The target is a NifB/NifX family molybdenum-iron cluster-binding protein from Geomonas.

Target sequence: MELRVALASSDGIVVDQHFGRATRFSIYRLTDGGWEHLEDRDNIPACAGQEHADGMLEQTAEVISDCRGVAVARIGVTAMDVLLARRIFPFVLELPVGEALQVLQKSKLIHRAIKS

Starting binder: SEEEEEISDPAVSIMYLVAVEFMEALRSGDDEEVEELIEFANSPEKIKALERLEEFFERRGKEELLRAVRELLRRVRQ

Predicted starting complex, target first:
């Protein structure tokens, strides 16, 4: 199956949004030629901004349910649980999109993220 | 209130994923993966991230992940 990732980015240039407050995700798929931008998906965030809005976190996870990874600037512990239950792996990567995509491409990022 | 806890430290973020992988490797009896994760976690920065995760999981009542983090810490500290 093709690998898709989501980037929580307000402008498509930098990963800049907290998962629970994300208004937009840029979706990329990995091809033999590198990453291909598929689309941007708007999201109505859990606007309460609170961990008590678990149903809204599930809705946000559903927006990116076809993705194996998501890059965010920050993420709450409850959102970690929601995403991991769906086998969507969240990475804290407040970076330009191109750099975030390089990190995401390597699914065994543990070694790089901790020591780079 | 605990649901407002955030992860913004990349080391904590990645070691959270490592804790999940370690728990799954223990459950499946995948000894090779267990040893790889122990070797990966063996540095001061990663150990500190695991210690912070221990506190997170304890406060949140994540008993299975808490046990996994404690076991991983025990093994790297040997």
């Amino acid at each position: 199956m093709e690998l898709r990732v989501a980037l929580a980015s307000s402008d498509g240039i930098v990963v800049d949004q907290h998962f629970g407050r994300a208004t937009r995700f840029s979706i990329y798929r990995l091809t033999d030629g590198g990453w291909e931008h598929l689309e941007d998906r708007d999201n109505i965030p859990a606007c309460a901004g609170q961990e008590h809005a678990d149903g809204m976190l599930e809705q946000t996870a559903e927006v990116i349910s076809d993705c194996r990874g998501v890059a965010v600037a920050r993420i709450g512990v409850t959102a970690m649980d929601v995403l991991l239950a769906r086998r969507i792996f969240p990475f804290v990567l407040e970076l330009p999109v191109g750099e975030a995509l390089q990190v995401l491409q390597k699914s065994k990022l543990i070694h790089r993220a901790i020591k780079s | 209130s605990e649901e407002e806890e955030e992860i913004s430290d990349p080391a904590v973020s990645i070691m959270y994923l490592v804790a999940v992988e370690f728990m799954e490797a223990l459950r499946s009896g995948d000894d090779e993966e267990v040893e790889e994760l122990i070797e990966f976690a063996n540095s001061p920065e990663k150990i500190k991230a695991l210690e912070r995760l221990e506190e997170f999981f304890e406060r949140r009542g994540k008993e299975e992940l808490l046990r996994a983090v404690r076991e991983l810490l025990r093994r790297v500290r040997q």

Every structure and binding outcome here is a prediction, with no affinity measurement behind it.

## Position 14

We begin with p.Ile14Phe, in the binder's first helix, where isoleucine only grazes the target's Phe91 and Leu109. This variant is expected to bind about as well as the parent, our best design so far, which therefore stays. The ring rests against both residues, but binder Ile7 loses target Met80 and binder Ser8 loses target Arg74, perhaps cancelling the gain.

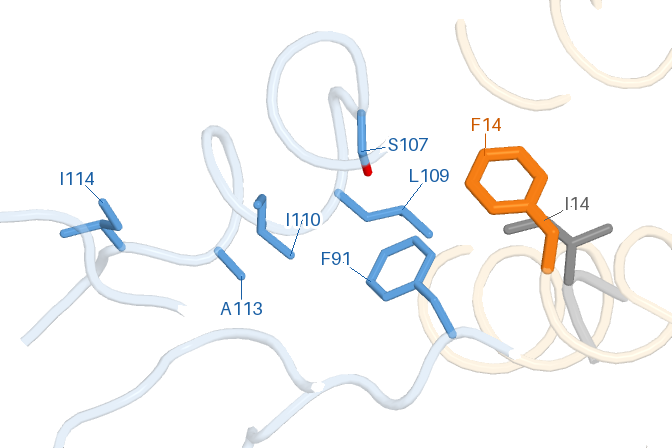
Here is p.Ile14Phe near target Phe91 and Leu109, with the old side chain gray, the new one orange and target residues blue. In every panel, a dashed line is a polar contact in that particular model; the text counts only contacts that most of the models share.

## Positions 5, 21 and 62

Next comes p.Glu5Pro/p.Glu21Asp/p.Lys62Pro. Loop residue Glu5 makes a backbone hydrogen bond with target Val77, helical Glu21 has no steady partner, and loop residue Lys62 forms a salt bridge with target Asp81. Predicted binding is diminished, and we keep the parent. No reliable bound arrangement emerges. Proline lacks both a backbone NH and a charge, so either loop contact could suffer, but we cannot single out a cause.

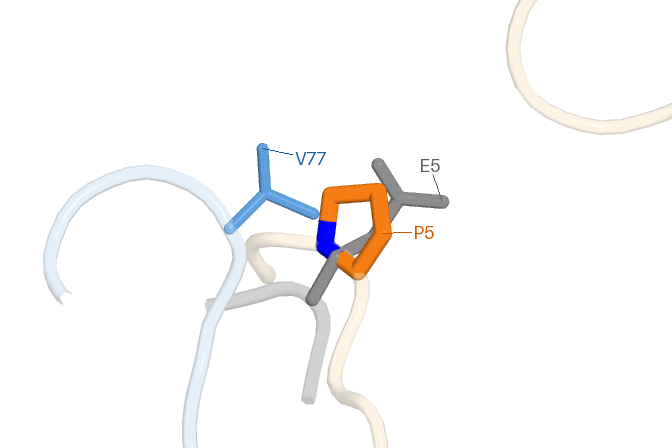
We see p.Glu5Pro beside target Val77.

## Positions 5, 15 and 17

In p.Glu5Leu/p.Met15Val/p.Leu17Tyr, Glu5 again starts bonded to target Val77. On the first helix, Met15 has no lasting contact, while Leu17 lies against target Phe89, Pro90 and Phe91. Once these substitutions are made, the modelled interaction is preserved, and the parent stays. Leu5 keeps the backbone bond, Val15 stays clear, and the binder shifts, with Tyr17 meeting target Leu84, Phe89 and Leu109. One fit seems to replace another of similar worth.

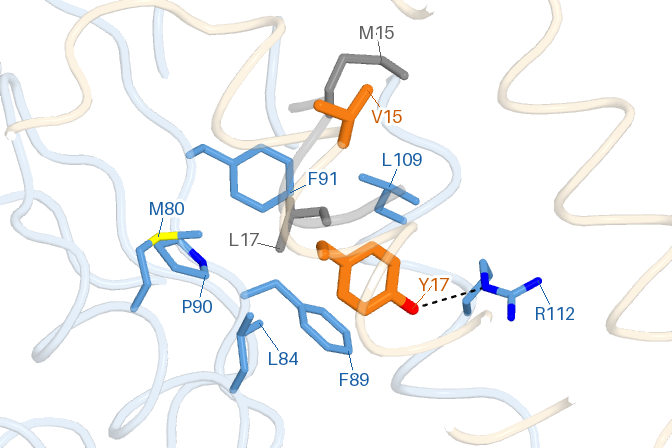
These are p.Leu17Tyr and p.Met15Val, with target Leu84, Phe89, Phe91 and Leu109.

## Position 45

The binder's Glu45, in the third helix, makes no steady target contact. As for p.Glu45Asp, it ends up binding about as well as before in the prediction, and we leave it behind. Aspartate finds no partner either, so shortening this side chain probably matters little.

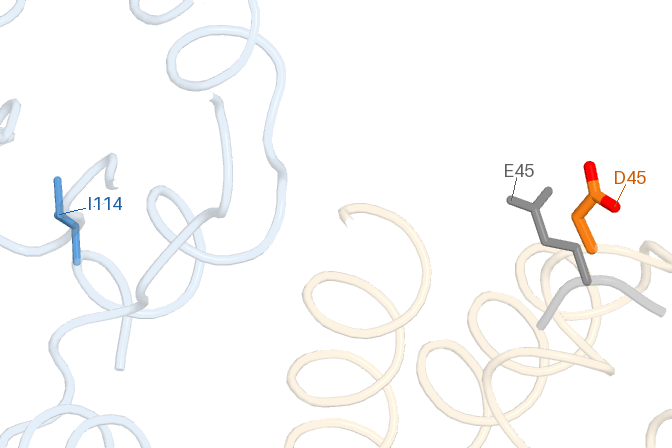
This is p.Glu45Asp with target Ile114.

## Position 16

Now consider p.Tyr16Gln. This first-helix tyrosine leans on target Met80 and Leu84 and hydrogen-bonds to Asp81. The variant is predicted to bind less avidly than the parent, so tyrosine stays. The binder can no longer be placed with confidence. Glutamine can hydrogen-bond, but presumably cannot replace a broad ring on that greasy surface.

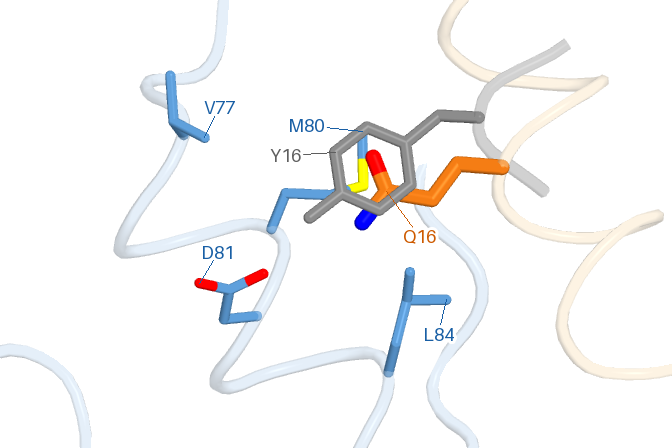
We see p.Tyr16Gln with target Met80, Asp81 and Leu84.

## Position 17

With p.Leu17Ser, we replace the leucine lying against target Phe89, Pro90 and Phe91. Predicted binding is greatly enhanced, and this becomes the parent. Serine merely brushes the target, but binder Val20 now reaches target Leu84, and binder Glu21 meets target Phe89 and forms a salt bridge with Arg87. Removing bulk probably lets the helix settle so that its neighbours engage, which tyrosine at this position did not achieve.

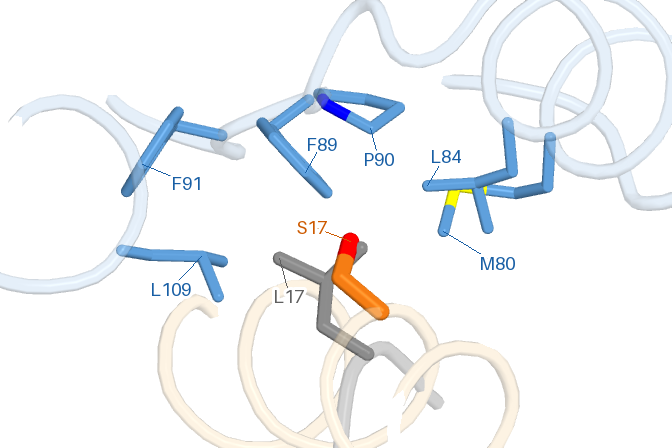
Here is p.Leu17Ser among target Met80, Leu84, Phe89, Pro90 and Leu109.

## Position 9

The substitution p.Asp9Ser alters a binder loop residue that just skims target Val92. Once it is made, the computed interaction holds steady, and we retain aspartate. Serine skims the same residue, suggesting little depends on this charge. Binder Phe40 picks up target Lys108, without evident benefit.

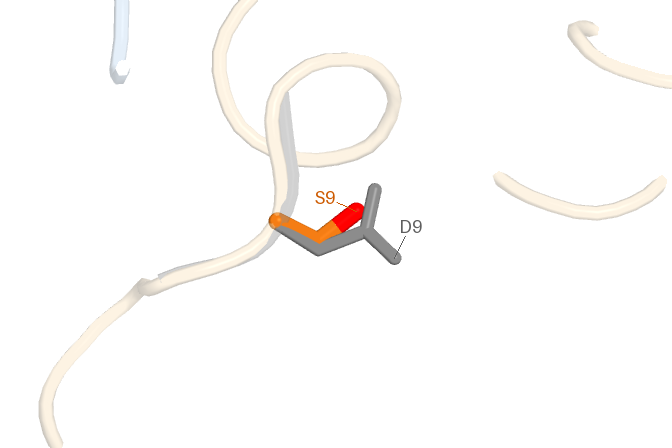
This is p.Asp9Ser, with no target residue near enough to draw.

## Positions 14, 17 and 21

We turn to p.Ile14Leu/p.Ser17Met/p.Glu21Thr, all on the first helix. In this parent, Ile14 contacts target Phe91, Ser17 touches only lightly, and Glu21 lies against target Phe89 while pairing with Arg87 and Arg112. The binder ends up with weaker predicted binding, so we keep the parent. Leu14 grazes target Leu109, Met17 presses against the Phe89 to Phe91 stretch and Leu109, and Thr21 trades the salt bridges for contact with Leu109. Restored bulk and lost charge are both plausible causes.

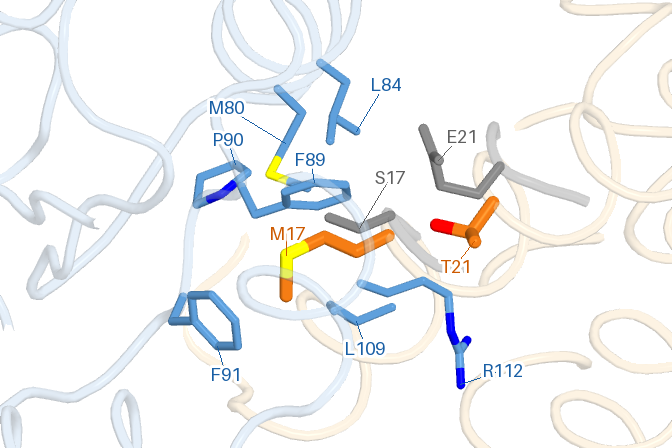
These are p.Ser17Met and p.Glu21Thr, with target Phe89, Phe91, Leu109 and Arg112.

## Position 4

For p.Glu4Asp, we start from a loop glutamate with no stable partner. The variant is expected to bind about as well as the parent and is not adopted. Yet aspartate nestles against target Gly76 and hydrogen-bonds to the backbone of Val77 and Thr78, and to the Thr78 side chain. The contacts do not explain the unchanged outcome.

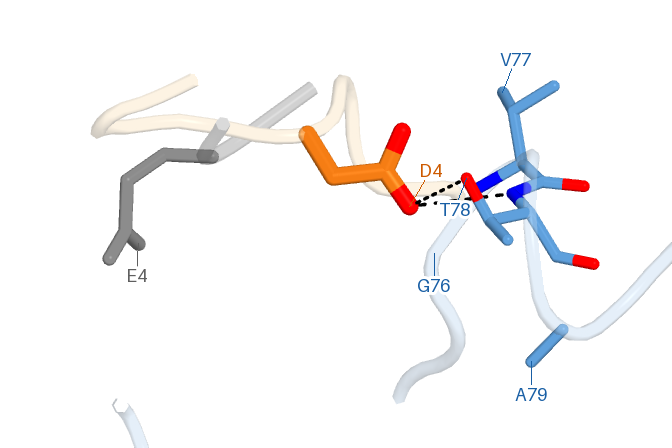
We see p.Glu4Asp beside target Gly76, Val77 and Thr78.

## Position 16

In p.Tyr16His, another ring replaces the tyrosine that engages target Met80, Leu84 and Asp81. Modelled binding is sharply diminished, and tyrosine stays. Histidine keeps Met80 but loses Leu84 and the hydrogen bond to Asp81, although binder Ser17 gains target Phe89. Taken with glutamine, this suggests the site needs tyrosine's reach and hydrophobic face.

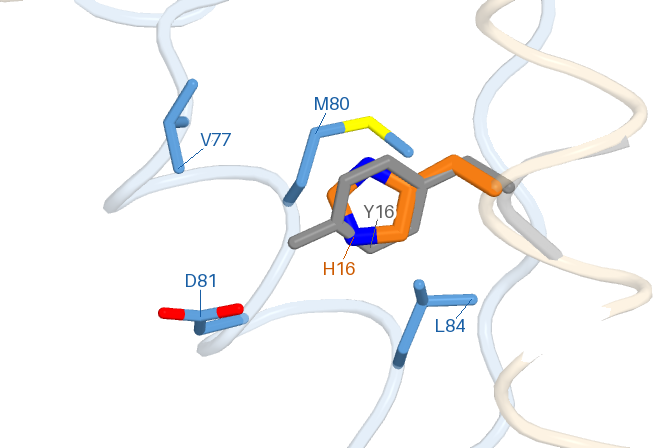
Here is p.Tyr16His with target Met80, Asp81 and Leu84.

## Position 18

The substitution p.Val18Ala trims a first-helix valine resting on target Leu109. Once it is made, the predicted interaction is preserved, and the parent stands. Alanine hardly reaches Leu109, so that contact probably contributes little.

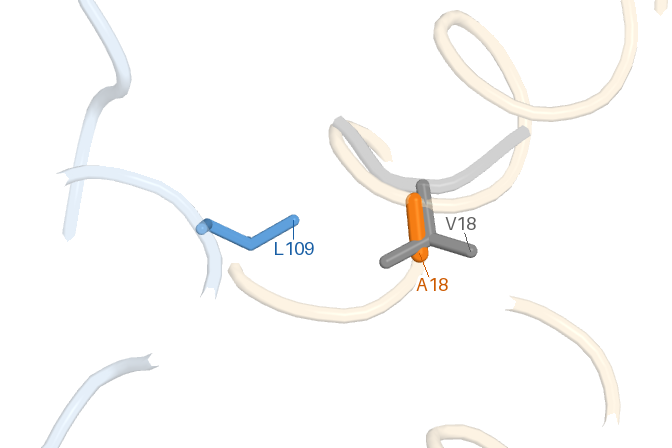
This is p.Val18Ala beside target Leu109.

## Positions 13, 14 and 60

Now take p.Ser13Ala/p.Ile14Glu/p.Arg60Gln. Ser13 sits against target Val92 and hydrogen-bonds to its backbone, Ile14 contacts target Phe91, and Arg60, in the third helix, has no steady partner. The binder ends up binding better in the prediction, and all three substitutions enter the new parent. Ala13 keeps Val92 without the hydrogen bond, Glu14 grazes target Leu109, and Gln60 remains free. Binder Glu4 and Phe40 gain target Val77 and Lys108, respectively. Alanine may suit both the helix and its nonpolar neighbour, but no substitution can take sole credit.

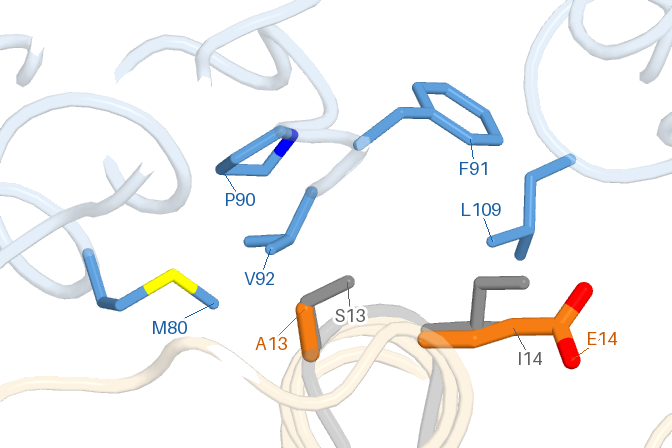
These are p.Ser13Ala and p.Ile14Glu, with target Phe91, Val92 and Leu109.

## Position 56

With p.Phe56Tyr, we add a hydroxyl to a third-helix ring that touches target Val77. This variant is predicted to match the parent's binding, and we keep phenylalanine. Tyrosine holds the same contact, so the hydroxyl seems dispensable. The salt bridge from binder Asp30 to target Lys115 disappears at no apparent cost.

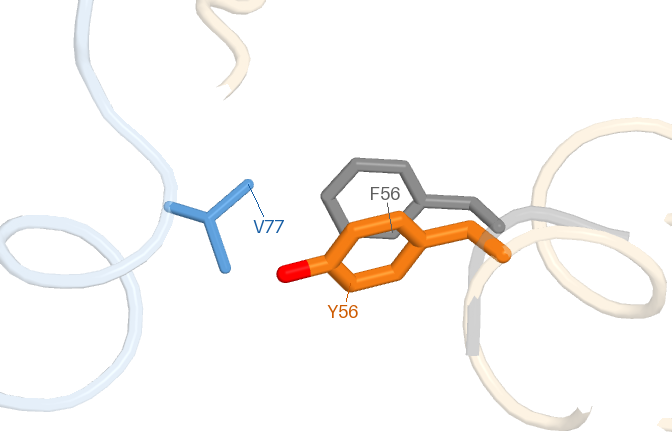
We see p.Phe56Tyr beside target Val77.

## Positions 13, 56 and 62

In p.Ala13Gly/p.Phe56Leu/p.Lys62Leu, the original residues contact target Val92, Val77 and Asp81, respectively. Computed binding is diminished, so the parent stays. Gly13 makes only glancing contacts, Leu56 keeps Val77, and Leu62 gives up the salt bridge and skims Val77. Binder Val18 also loses target Leu109, and binder Glu21 loses target Arg112. Glycine may loosen the helix, or the missing positive charge may matter, and we cannot separate these effects.

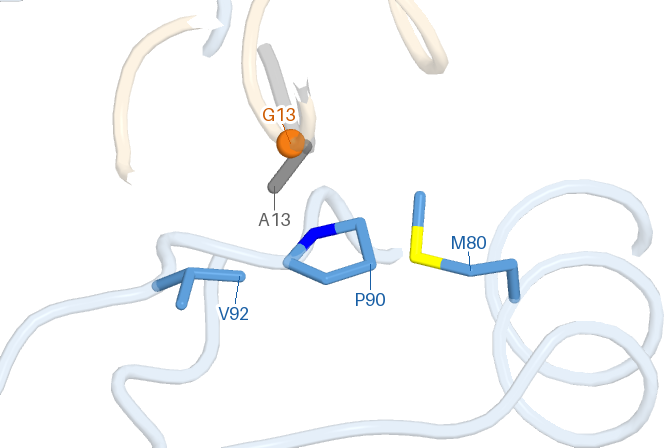
Here is p.Ala13Gly with target Met80, Pro90 and Val92.

## Positions 7, 14 and 18

Consider p.Ile7Ser/p.Glu14Phe/p.Val18Ile. Loop residue Ile7 makes a backbone hydrogen bond with target Ile75 and rests on Met80, while Glu14 grazes target Leu109 and Val18 lies against it. Once these substitutions are made, the predicted interaction is severely undermined, and we retain the parent. No dependable placement emerges. Losing the hydrophobic side chain at 7 is a reasonable suspect, since phenylalanine at 14 was tolerated earlier, though in a different parent. The cause is not isolated.

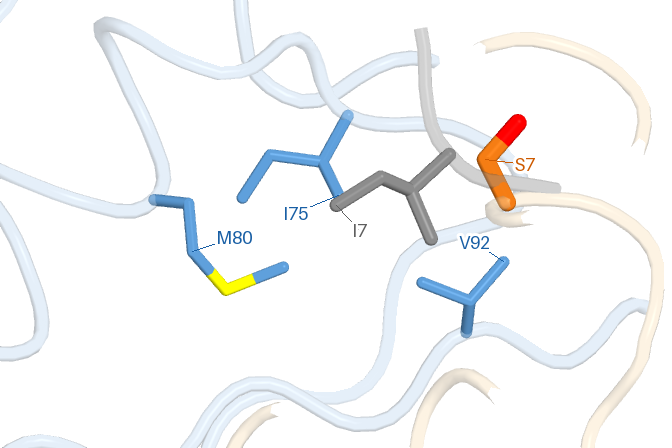
This is p.Ile7Ser with target Ile75, Met80 and Val92.

## Position 8

The binder's loop residue Ser8 sits against target Arg74. As for p.Ser8Thr, predicted binding ends up much as before, and serine stays. Threonine keeps that contact, and its extra methyl group apparently adds little.

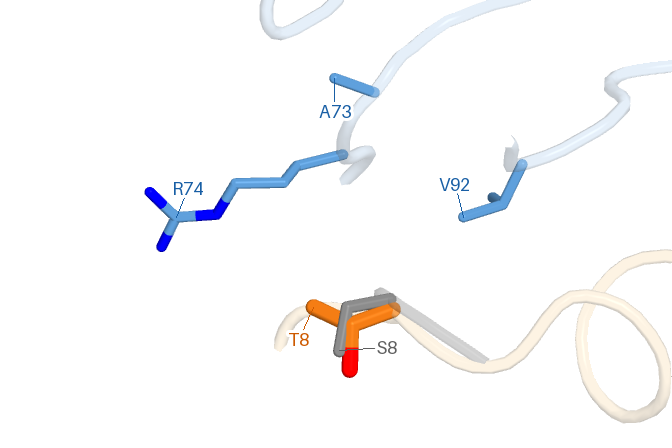
We see p.Ser8Thr with target Ala73, Arg74 and Val92.

## What the target asks of a binder

Our best design carries p.Ser13Ala/p.Ile14Glu/p.Leu17Ser/p.Arg60Gln. Its interface is confidently modelled, and it is predicted to bind far better than the starting design.

Final binder: SEEEEEISDPAVAEMYSVAVEFMEALRSGDDEEVEELIEFANSPEKIKALERLEEFFERQGKEELLRAVRELLRRVRQ

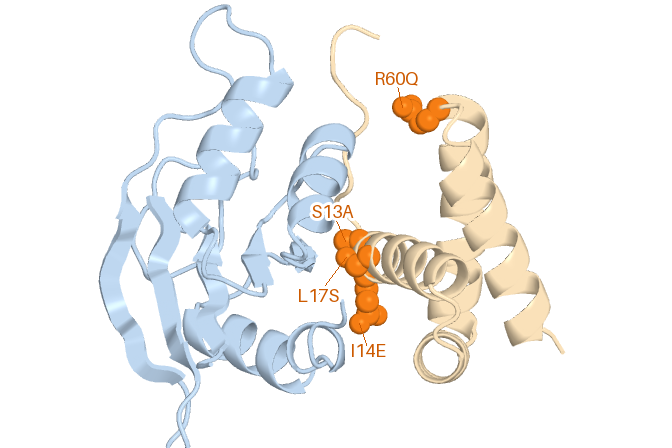
The whole complex shows the target in pale blue, the binder in pale orange and the substituted side chains as orange spheres.

The predictions favor an opening loop whose residues 5 and 7 make backbone hydrogen bonds with target Val77 and Ile75, with hydrophobic Ile7 against target Met80 and acidic Glu6 paired with target Arg74.

On the first helix, the clearest preferences are tyrosine at 16, spanning target Met80, Leu84 and Asp81, and a small side chain at 17. With serine there, binder Val20 reaches target Leu84, and binder Glu21 pairs with target Arg87 and Arg112. With less certainty, the predictions favor alanine at 13 against target Val92, a ring at 56 against target Val77, and lysine at 62 opposite target Asp81.

They argue against glutamine or histidine at 16 and bulk at 17. Proline at 5 or 62, serine at 7, glycine at 13 and loss of charge at 21 or 62 also deserve caution, though each was tried only alongside other substitutions. Extra contacts alone, as at 4 and 14, bring no predicted gain.